Substitutions in a minibinder against the immunity protein CdiI

The target was CdiI from Achromobacter, an immunity protein against a ribonuclease toxin. Its binding site was built largely from loops and strands, and mixed acidic side chains with serines and exposed hydrophobic groups.

Target sequence: MKEIFGQPYGTSDELWVVKAYFEFMYKDGYFFDAMKNISKKWGFSTDTVSCSFPDKNSLFKESHFDGVEFSFGAYPSDEVVVVSESACLEIAKLACMRYVELHPDCSEKINAVIEKLELGLSG

Starting minibinder, 91 residues: MPKLVFIFIRGGKIKKFYIESRINVKRLKKIAYKLVEEEVGEEFAELGVEAFMLILANLVENEEDVDSPEFKKKVEKELKEFVEDLKEEFR

Computed backbone of the complex, before any changes:
Amino acid sequence: MKEIFGQPYGTSDELWVVKAYFEFMYKDGYFFDAMKNISKKWGFSTDTVSCSFPDKNSLFKESHFDGVEFSFGAYPSDEVVVVSESACLEIAKLACMRYVELHPDCSEKINAVIEKLELGLSG
Amino acid sequence: MPKLVFIFIRGGKIKKFYIESRINVKRLKKIAYKLVEEEVGEEFAELGVEAFMLILANLVENEEDVDSPEFKKKVEKELKEFVEDLKEEFR
């Protein structure tokens, strides 16, 4: 079947959790919803994968991190990586480019998504 | 596993909340798990999370502005209160 990244099992890719996030969003039909929320720095999650932005005003210290947190699996056995906003943007753009390869008729919609991502994560 | 059950039961408003809210449900579930595990007991962690998710579903159904910072703070306060109630119940 068609895949955004086709993440191989057992790779030493330090960013595999981030790639898996976009793969699951694609497979589950949330790709555009996830990208929209990332552009707002809101994140978007399912039971399997998570993208979270920090909230320094949260009552919970777990939300006071820096960067963008990605996770795969369920606590307490989840895999977690925190990346910079610029790394998040670059991988999201790569996912968008792979999406167009799989769905050439969506190029204008994807260009708009990339524009919003760049505007949202330019800080 | 009841991961999206309350979304399907309540329909569009809860699905819209899951997609459009600034509240990250999975992160909130992780925090809830840790709090119940640490404050009440690890044997209650899974059940406590499920019980809180029912509370969250009711909060969402009764809220007109689910994507406001004020609602997020209200949800966080409700989680803290829920854990305190469990602590007292199983003291």
């Amino acid at each position: 079947m068609k895949e955004i990244f086709g993440q191989p099992y057992g790779t030493s890719d330090e960013l595999w959790v981030v790639k898996a996030y976009f793969e699951f969003m694609y497979k589950d039909g949330y790709f555009f919803d996830a990208m929209k929320n990332i552009s707002k720095k809101w994140g978007f999650s399912t039971d399997t994968v998570s993208c979270s932005f920090p909230d320094k005003n949260s009552l919970f210290k777990e939300s006071h991190f820096d960067g963008v947190e990605f996770s795969f699996g369920a606590y307490p056995s989840d895999e977690v990586v925190v990346v910079s906003e610029s790394a998040c943007l670059e991988i999201a753009k790569l996912a968008c480019m792979r999406y167009v390869e799989l769905h050439p008729d969506c190029s204008e919609k994807i260009n708009a998504v990339i524009e919003k991502l760049e505007l949202g994560l330019s800080g | 596993m009841p991961k999206l059950v309350f979304i399907f039961i309540r329909g569009g408003k809860i699905k819209k909340f899951y997609i459009e809210s600034r509240i990250n449900v999975k992160r909130l579930k992780k925090i809830a798990y840790k709090l119940v595990e640490e404050e009440v007991g690890e044997e209650f962690a899974e059940l406590g999370v499920e019980a809180f998710m029912l509370i969250l579903a009711n909060l969402v159904e009764n809220e007109e502005d689910v994507d406001s910072p004020e609602f997020k703070k209200k949800v966080e306060k409700e989680l803290k209160e829920f854990v305190e109630d469990l602590k007292e119940e199983f003291r």

At the outset, the binder's first helix faced target Phe60, Glu62, Glu69, Tyr75 and Asp78, while its third helix lay along the target loop from Asp55 to Phe60. All structures and binding effects described here were computed, not measured. Each variant was made from and compared with the working design, the best so far, and its substitutions were kept only if predicted binding improved.

1. The variant with lysine 30 to arginine, glutamate 76 to serine and leucine 79 to lysine was predicted to bind much less tightly than the starting design. Binder Lys30 had formed a salt bridge with target Asp78, while binder Glu76 and Leu79 had rested against target Phe60. No reliable pose emerged, and the loss could not be assigned to one substitution.

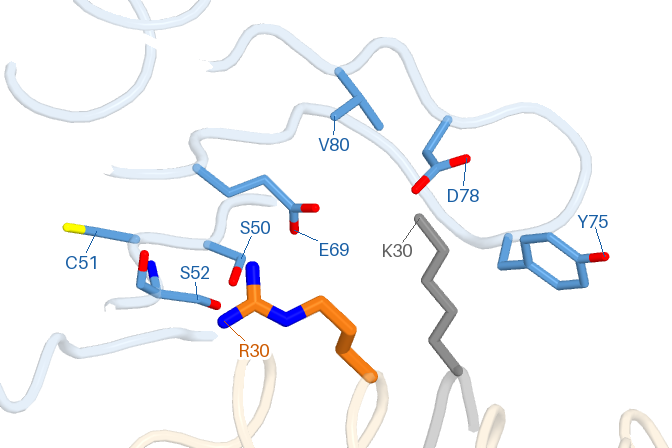
Lysine 30 to arginine, overlaid on the earlier pose, with the old side chain gray, the new one orange and target residues, including Tyr75 and Asp78, blue. In every panel, a dashed line is a polar contact in that particular model; the discussion ignores those that don't recur across predictions.

2. According to the model, lysine 3 to alanine, lysine 72 to arginine and glutamate 76 to valine greatly diminished binding. Binder Lys3 had made no stable contact, but Lys72 had paired with target Asp55, and binder Glu76 had hydrogen-bonded to target Ser58 and the Leu59 backbone. A valine side chain cannot form those bonds, which may explain why the complex was poorly defined.

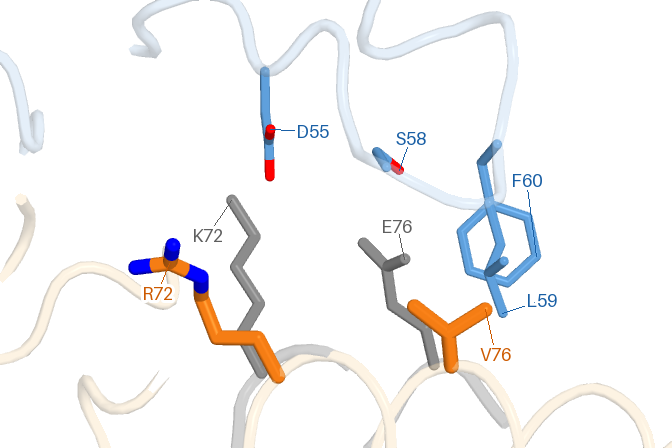
Glutamate 76 to valine and lysine 72 to arginine, overlaid on the earlier pose near target Asp55 and Ser58.

3. After lysine 30 to alanine and isoleucine 31 to alanine, the binder was expected to bind far more loosely. The alanines still touched target Tyr75 and Phe60, but the salt bridge to target Asp78 and the packing against Glu62 disappeared. Binder Ile19 also lost its contacts, although Tyr18 reached target Tyr30. The short side chains probably left this surface poorly covered.

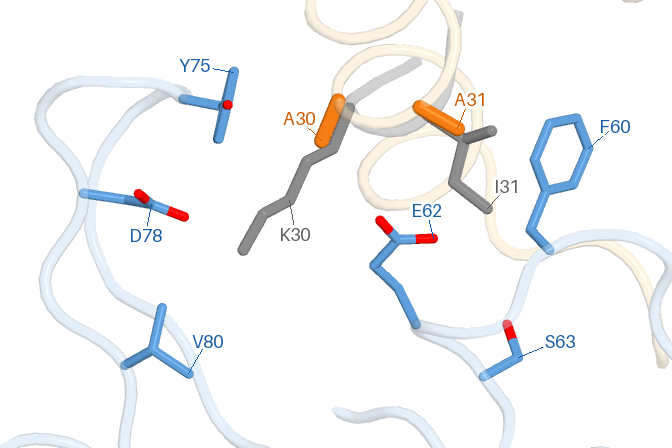
Lysine 30 and isoleucine 31 to alanine, near target Phe60, Glu62, Tyr75 and Asp78.

4. The variant combining tyrosine 33 to aspartate, aspartate 67 to proline and glutamate 76 to phenylalanine had much weaker predicted binding. Binder Tyr33 had lain against target Tyr75 and Pro76, and binder Asp67 against target Trp42. The new pose was uncertain, but losing the ring at position 33 or the hydrogen bonds at 76 could have contributed.

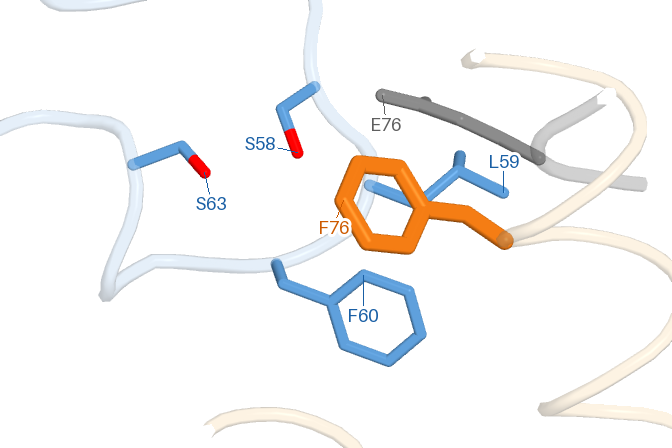
Glutamate 76 to phenylalanine, beside target Ser58, Leu59 and Phe60.

5. In the model, lysine 3 to arginine and arginine 22 to valine had little effect on binding. Binder position 3 remained uninvolved, Val22 gave up arginine's contact with target Trp42, and binder Ile19 lost touch with target Asp33 and Asn37. These contacts therefore seemed dispensable.

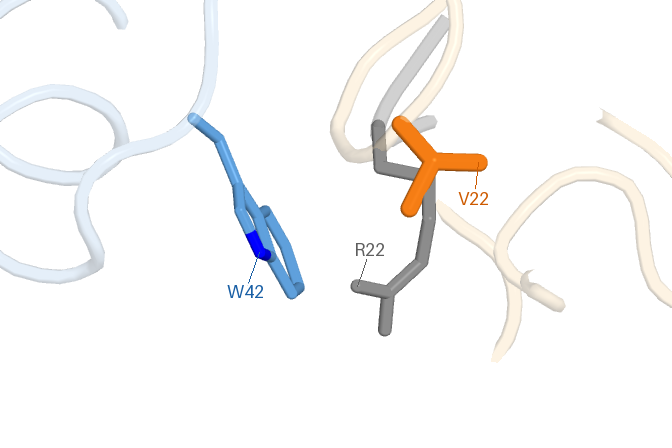
Arginine 22 to valine, near target Trp42.

6. After lysine 30 to histidine, lysine 73 to histidine and leucine 79 to lysine, computed binding was much looser. The binder could not be placed reliably. Histidine, shorter and mostly neutral, probably made a poor partner for target Asp78, and lysine brought a charge to the position that had covered target Phe60.

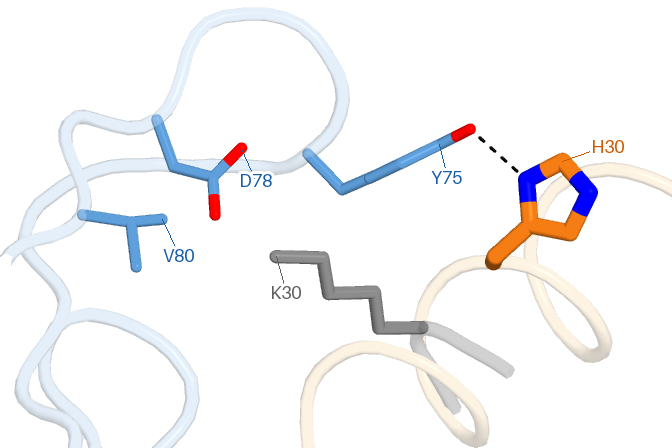
Lysine 30 to histidine, near target Tyr75, Asp78 and Val80.

7. The variant with leucine 35 to isoleucine and glutamate 76 to lysine was predicted to bind far less tightly. Both original residues had touched target Phe60, and no dependable pose remained. Lysine might have seemed a better neighbor for target Asp55, but it cannot accept a hydrogen bond from the target backbone, which may have mattered more.

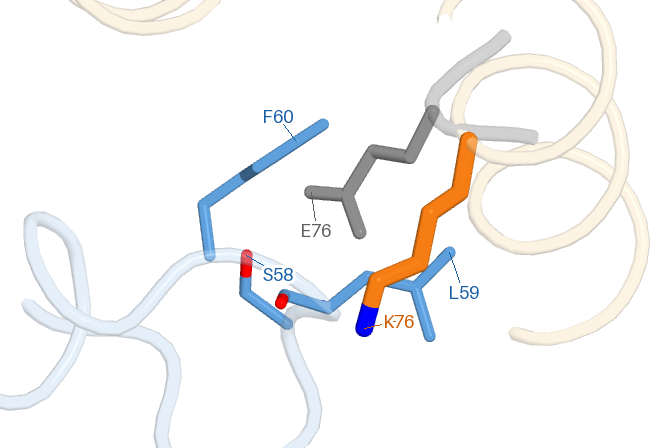
Glutamate 76 to lysine, overlaid on the earlier pose beside target Ser58, Leu59 and Phe60.

8. The model suggested that leucine 4 to lysine and lysine 73 to leucine left binding about the same. Binder Leu4 had only grazed target Asp47, a contact lysine did not sustain. Binder Leu73 preserved the packing against target Leu59 but lost a hydrogen bond to the Asn57 backbone, apparently at little cost.

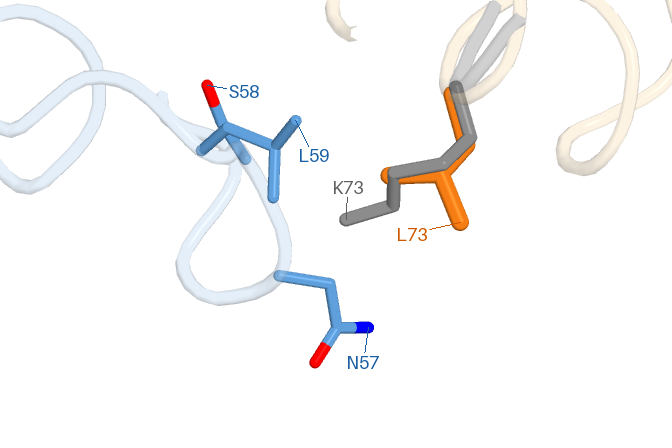
Lysine 73 to leucine, beside target Asn57 and Leu59.

9. After isoleucine 31 to leucine, lysine 34 to valine and leucine 79 to aspartate, the binder was expected to hold much more loosely. Binder Ile31 and Leu79 had both contacted target Phe60, and binder Lys34 had paired with target Glu62. A carboxylate beside the hydrophobic ring was a plausible cause, though there was no trustworthy pose to confirm it.

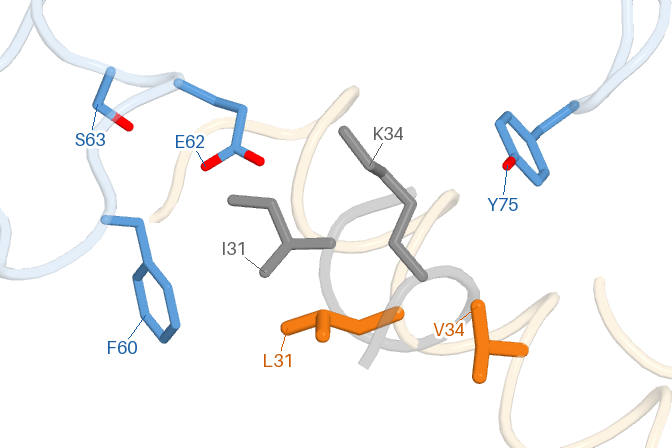
Isoleucine 31 to leucine and lysine 34 to valine, near target Phe60, Glu62 and Tyr75.

10. The variant with lysine 3 to tyrosine and lysine 73 to glutamine was predicted to bind about as well as the working design. Binder Tyr3 found no lasting partner. Binder Gln73 kept the hydrogen bond to target Asn57 and lost the packing against Leu59, the reverse of variant 8, so neither contact alone appeared essential.

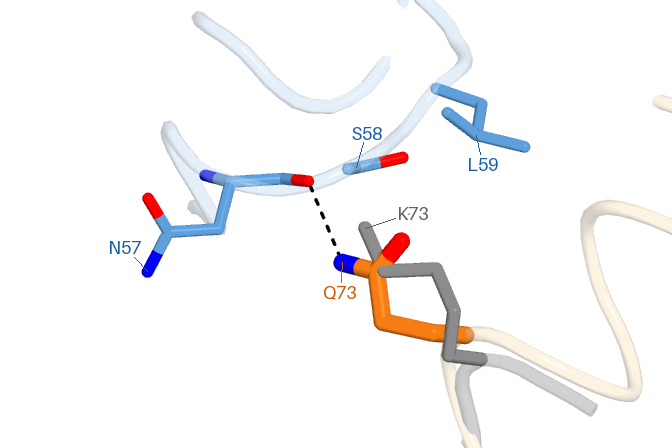
Lysine 73 to glutamine, beside target Asn57 and Leu59.

11. According to the model, glutamate 37 to aspartate and glutamate 76 to isoleucine sharply diminished binding. The complex was left ill defined. Because binder Glu37 had merely brushed target Tyr75, removal of the Glu76 carboxylate from the binder was the likelier cause.

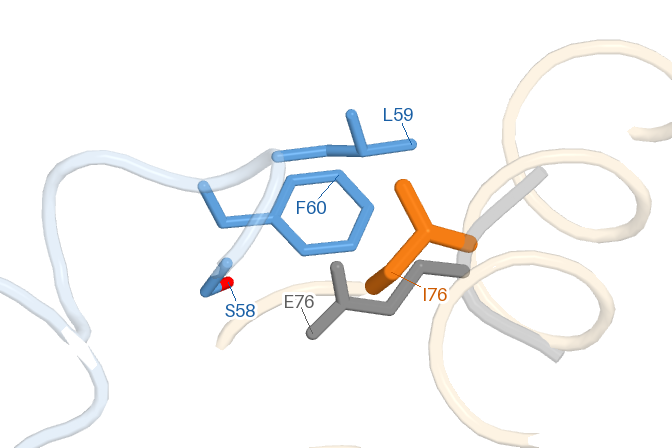
Glutamate 76 to isoleucine, overlaid on the earlier pose beside target Ser58, Leu59 and Phe60.

12. After isoleucine 19 to methionine, leucine 35 to methionine and glutamate 76 to leucine, predicted binding was far looser. Binder Ile19 had touched target Asp33 and Phe44, and binder Leu35 target Phe60, but the new contacts could not be established. Hydrophobic bulk again seemed unable to replace glutamate at position 76. The starting sequence remained the working design.

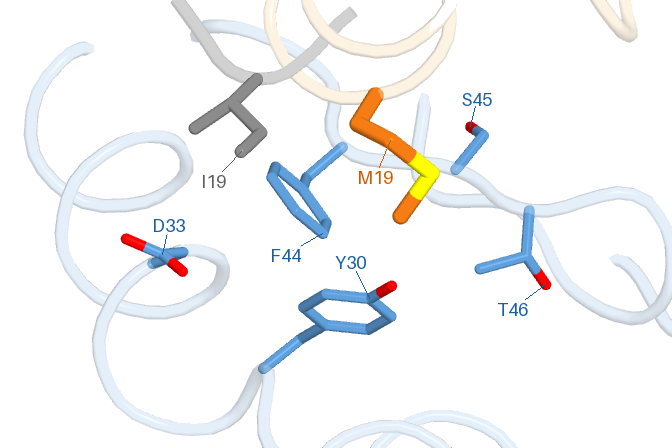
Isoleucine 19 to methionine, near target Tyr30, Asp33 and Phe44.

13. The variant with glycine 11 to asparagine, serine 21 to glycine and arginine 27 to lysine was predicted to bind more tightly, and it became the working design. Binder Lys27 kept the salt bridge to target Glu69 and the hydrogen bond to the Glu62 backbone, while trading contacts with target Ser52 and Phe65 for packing against Glu62. Binder Asn11 made no stable contact, and Gly21 only glancing ones. Binder Lys26 and Lys30 gained interactions with target Asp78, although binder Ile19 lost its contacts and Lys34 approached the like charge of target Lys61. A better fit to the acidic patch may have helped, but no single substitution could be credited.

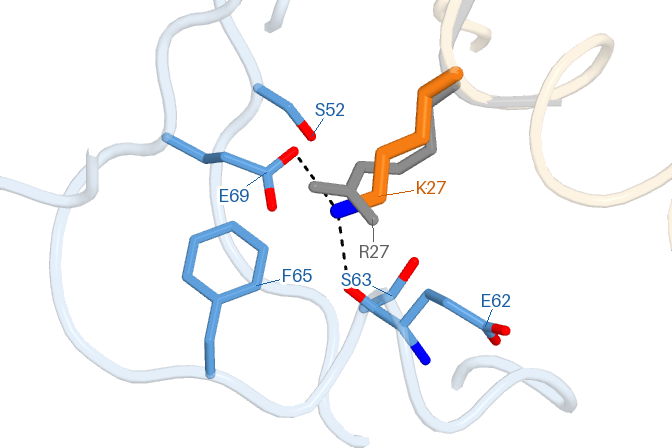
Arginine 27 to lysine, among target Ser52, Glu62, Phe65 and Glu69.

14. In the model, arginine 22 to tyrosine, isoleucine 31 to threonine and lysine 72 to glutamate greatly weakened binding relative to the new working design. Binder Tyr22 still touched target Trp42, and binder Thr31 still met target Phe60 and Glu62. Binder Glu72, however, faced target Asp55 with a like charge, and binder Lys26 lost its bridge to target Asp78. Repulsion and a more polar side chain at position 31 were both plausible causes.

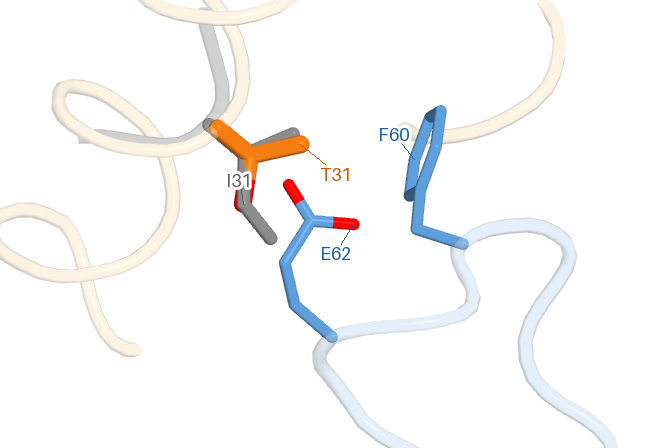
Isoleucine 31 to threonine, beside target Phe60 and Glu62.

15. After tyrosine 18 to serine, asparagine 24 to phenylalanine and lysine 26 to methionine, the binder was expected to bind much more loosely. Binder Tyr18 had lacked a steady partner, but Asn24 had hydrogen-bonded to target Ser45, Ser50 and the Cys51 backbone. Binder Lys26 had bonded to target Ser71, Asp78 and the backbone of Thr48 and Gly73. Nonpolar side chains presumably could not sustain this network, and no convincing pose was found.

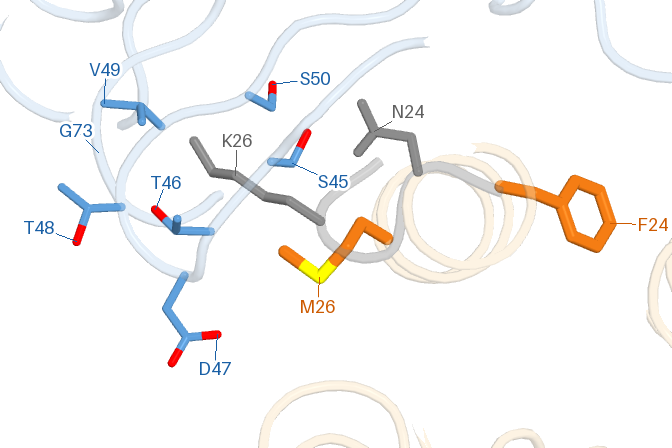
Lysine 26 to methionine and asparagine 24 to phenylalanine, near target Ser45, Asp47, Ser50 and Gly73.

16. The variant with isoleucine 7 to methionine, lysine 29 to arginine and lysine 34 to leucine roughly matched the working design in predicted binding. Binder position 7 stayed uninvolved, and position 29 lost its contact with target Tyr75. Binder Leu34 packed against target Glu62 and Tyr75 and removed the like charge near Lys61, which perhaps offset the lost salt bridges to target Glu62 and, from binder Lys26, to target Asp78.

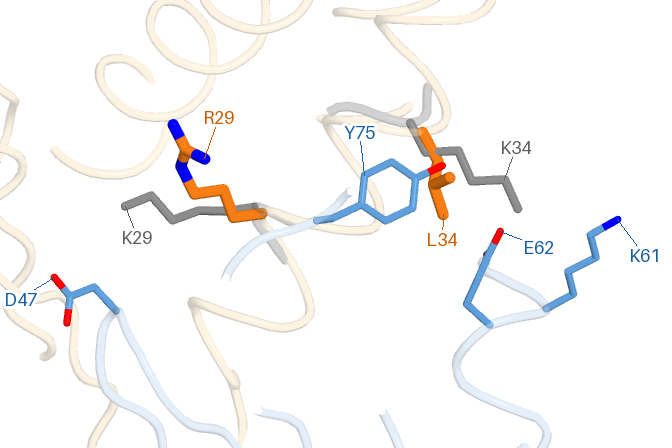
Lysine 34 to leucine and lysine 29 to arginine, near target Lys61, Glu62 and Tyr75.

17. According to the model, glutamate 20 to asparagine and lysine 73 to isoleucine enhanced binding, and both were carried forward. Binder Asn20 gave up a salt bridge with target Lys36 but stayed against Phe44, and it gained hydrogen bonds to the target Ser45 backbone and, through its own backbone, to target Asn37. Binder Ile73 lightly touched target Asn57 and Leu59, where lysine had by then lost steady contact. Binder Lys34 and Glu37 also engaged target Tyr75, while binder Asn24, Lys26 and Lys29 shed contacts. The bonds at position 20 offered a reasonable explanation, although neither substitution was tested alone.

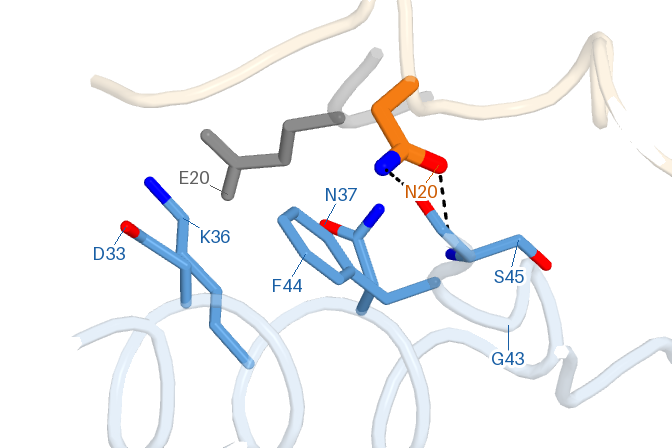
Glutamate 20 to asparagine, among target Lys36, Asn37, Phe44 and Ser45.

18. After methionine 1 to asparagine, phenylalanine 8 to arginine and isoleucine 19 to leucine, the binder was predicted to bind much as before. None of these positions had held a stable contact in the working design, and afterward only binder Asn1 skimmed target Tyr30. The substitutions were not kept.

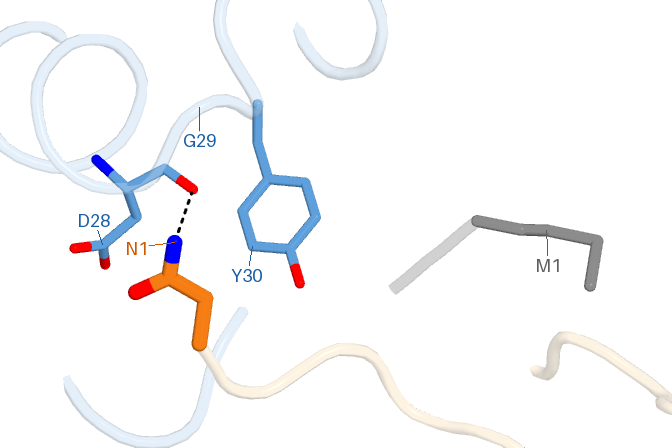
Methionine 1 to asparagine, near target Asp28 and Tyr30, with the old binder overlaid on the new pose.

19. The variant with lysine 26 to arginine, lysine 27 to arginine and glutamate 76 to serine was predicted to bind far less tightly. Its placement was unreliable. Arginine may have fitted poorly where binder Lys26 had bonded to the backbone of target Asp47, Thr48 and Gly73, and serine may have been too short to reach target Ser58 and Leu59. Binder Arg27 was a weaker suspect, since the starting design had accommodated it.

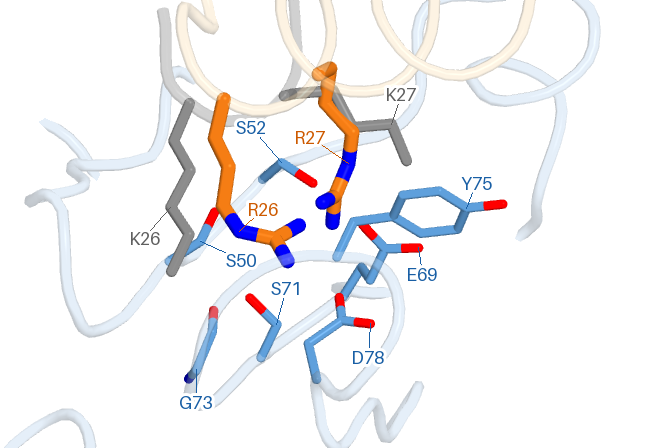
Lysines 26 and 27 to arginine, overlaid on the earlier pose near target Ser50, Glu69, Gly73 and Asp78.

The best design was variant 17, with a confidently modelled interface and far better predicted binding than the start. It carried glycine 11 to asparagine, glutamate 20 to asparagine, serine 21 to glycine, arginine 27 to lysine and lysine 73 to isoleucine.

Final sequence: MPKLVFIFIRNGKIKKFYINGRINVKKLKKIAYKLVEEEVGEEFAELGVEAFMLILANLVENEEDVDSPEFKIKVEKELKEFVEDLKEEFR

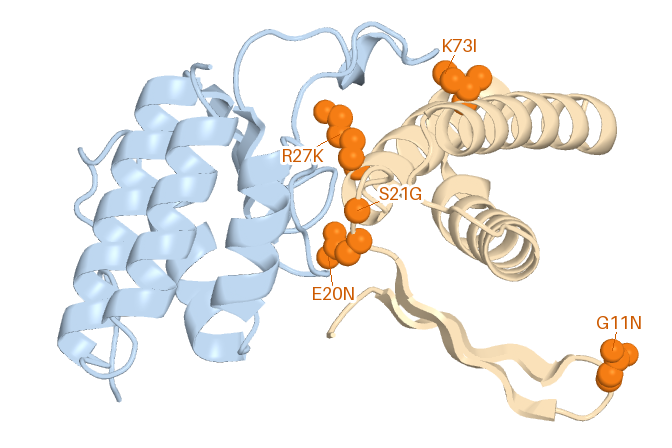
The final complex, with the target pale blue, the binder pale orange and side chains that differ from the start as orange spheres.

The predictions favored a binder that met the target's acidic and polar groups with lysines: Lys26 at the backbone around target Asp47 and Gly73, Lys27 at target Glu69, Lys30 at target Asp78 and Lys72 at target Asp55. They also favored hydrophobic binder residues, Ile31, Leu35 and Leu79, around target Phe60, binder Tyr33 against target Tyr75, and asparagines at binder positions 20 and 24 for hydrogen bonding around target Ser45. The most consistent preference was for binder Glu76 beside target Ser58 and Leu59. Every variant that replaced it fared far worse in the model, although each carried other substitutions too.

Binder positions 3, 22, 34 and 73 tolerated some variation. The combinations that the predictions disfavored included those that removed the carboxylate at 76, put a charge at 79, reversed the charge at 72, trimmed 30 and 31 to alanine, or made 24 and 26 nonpolar.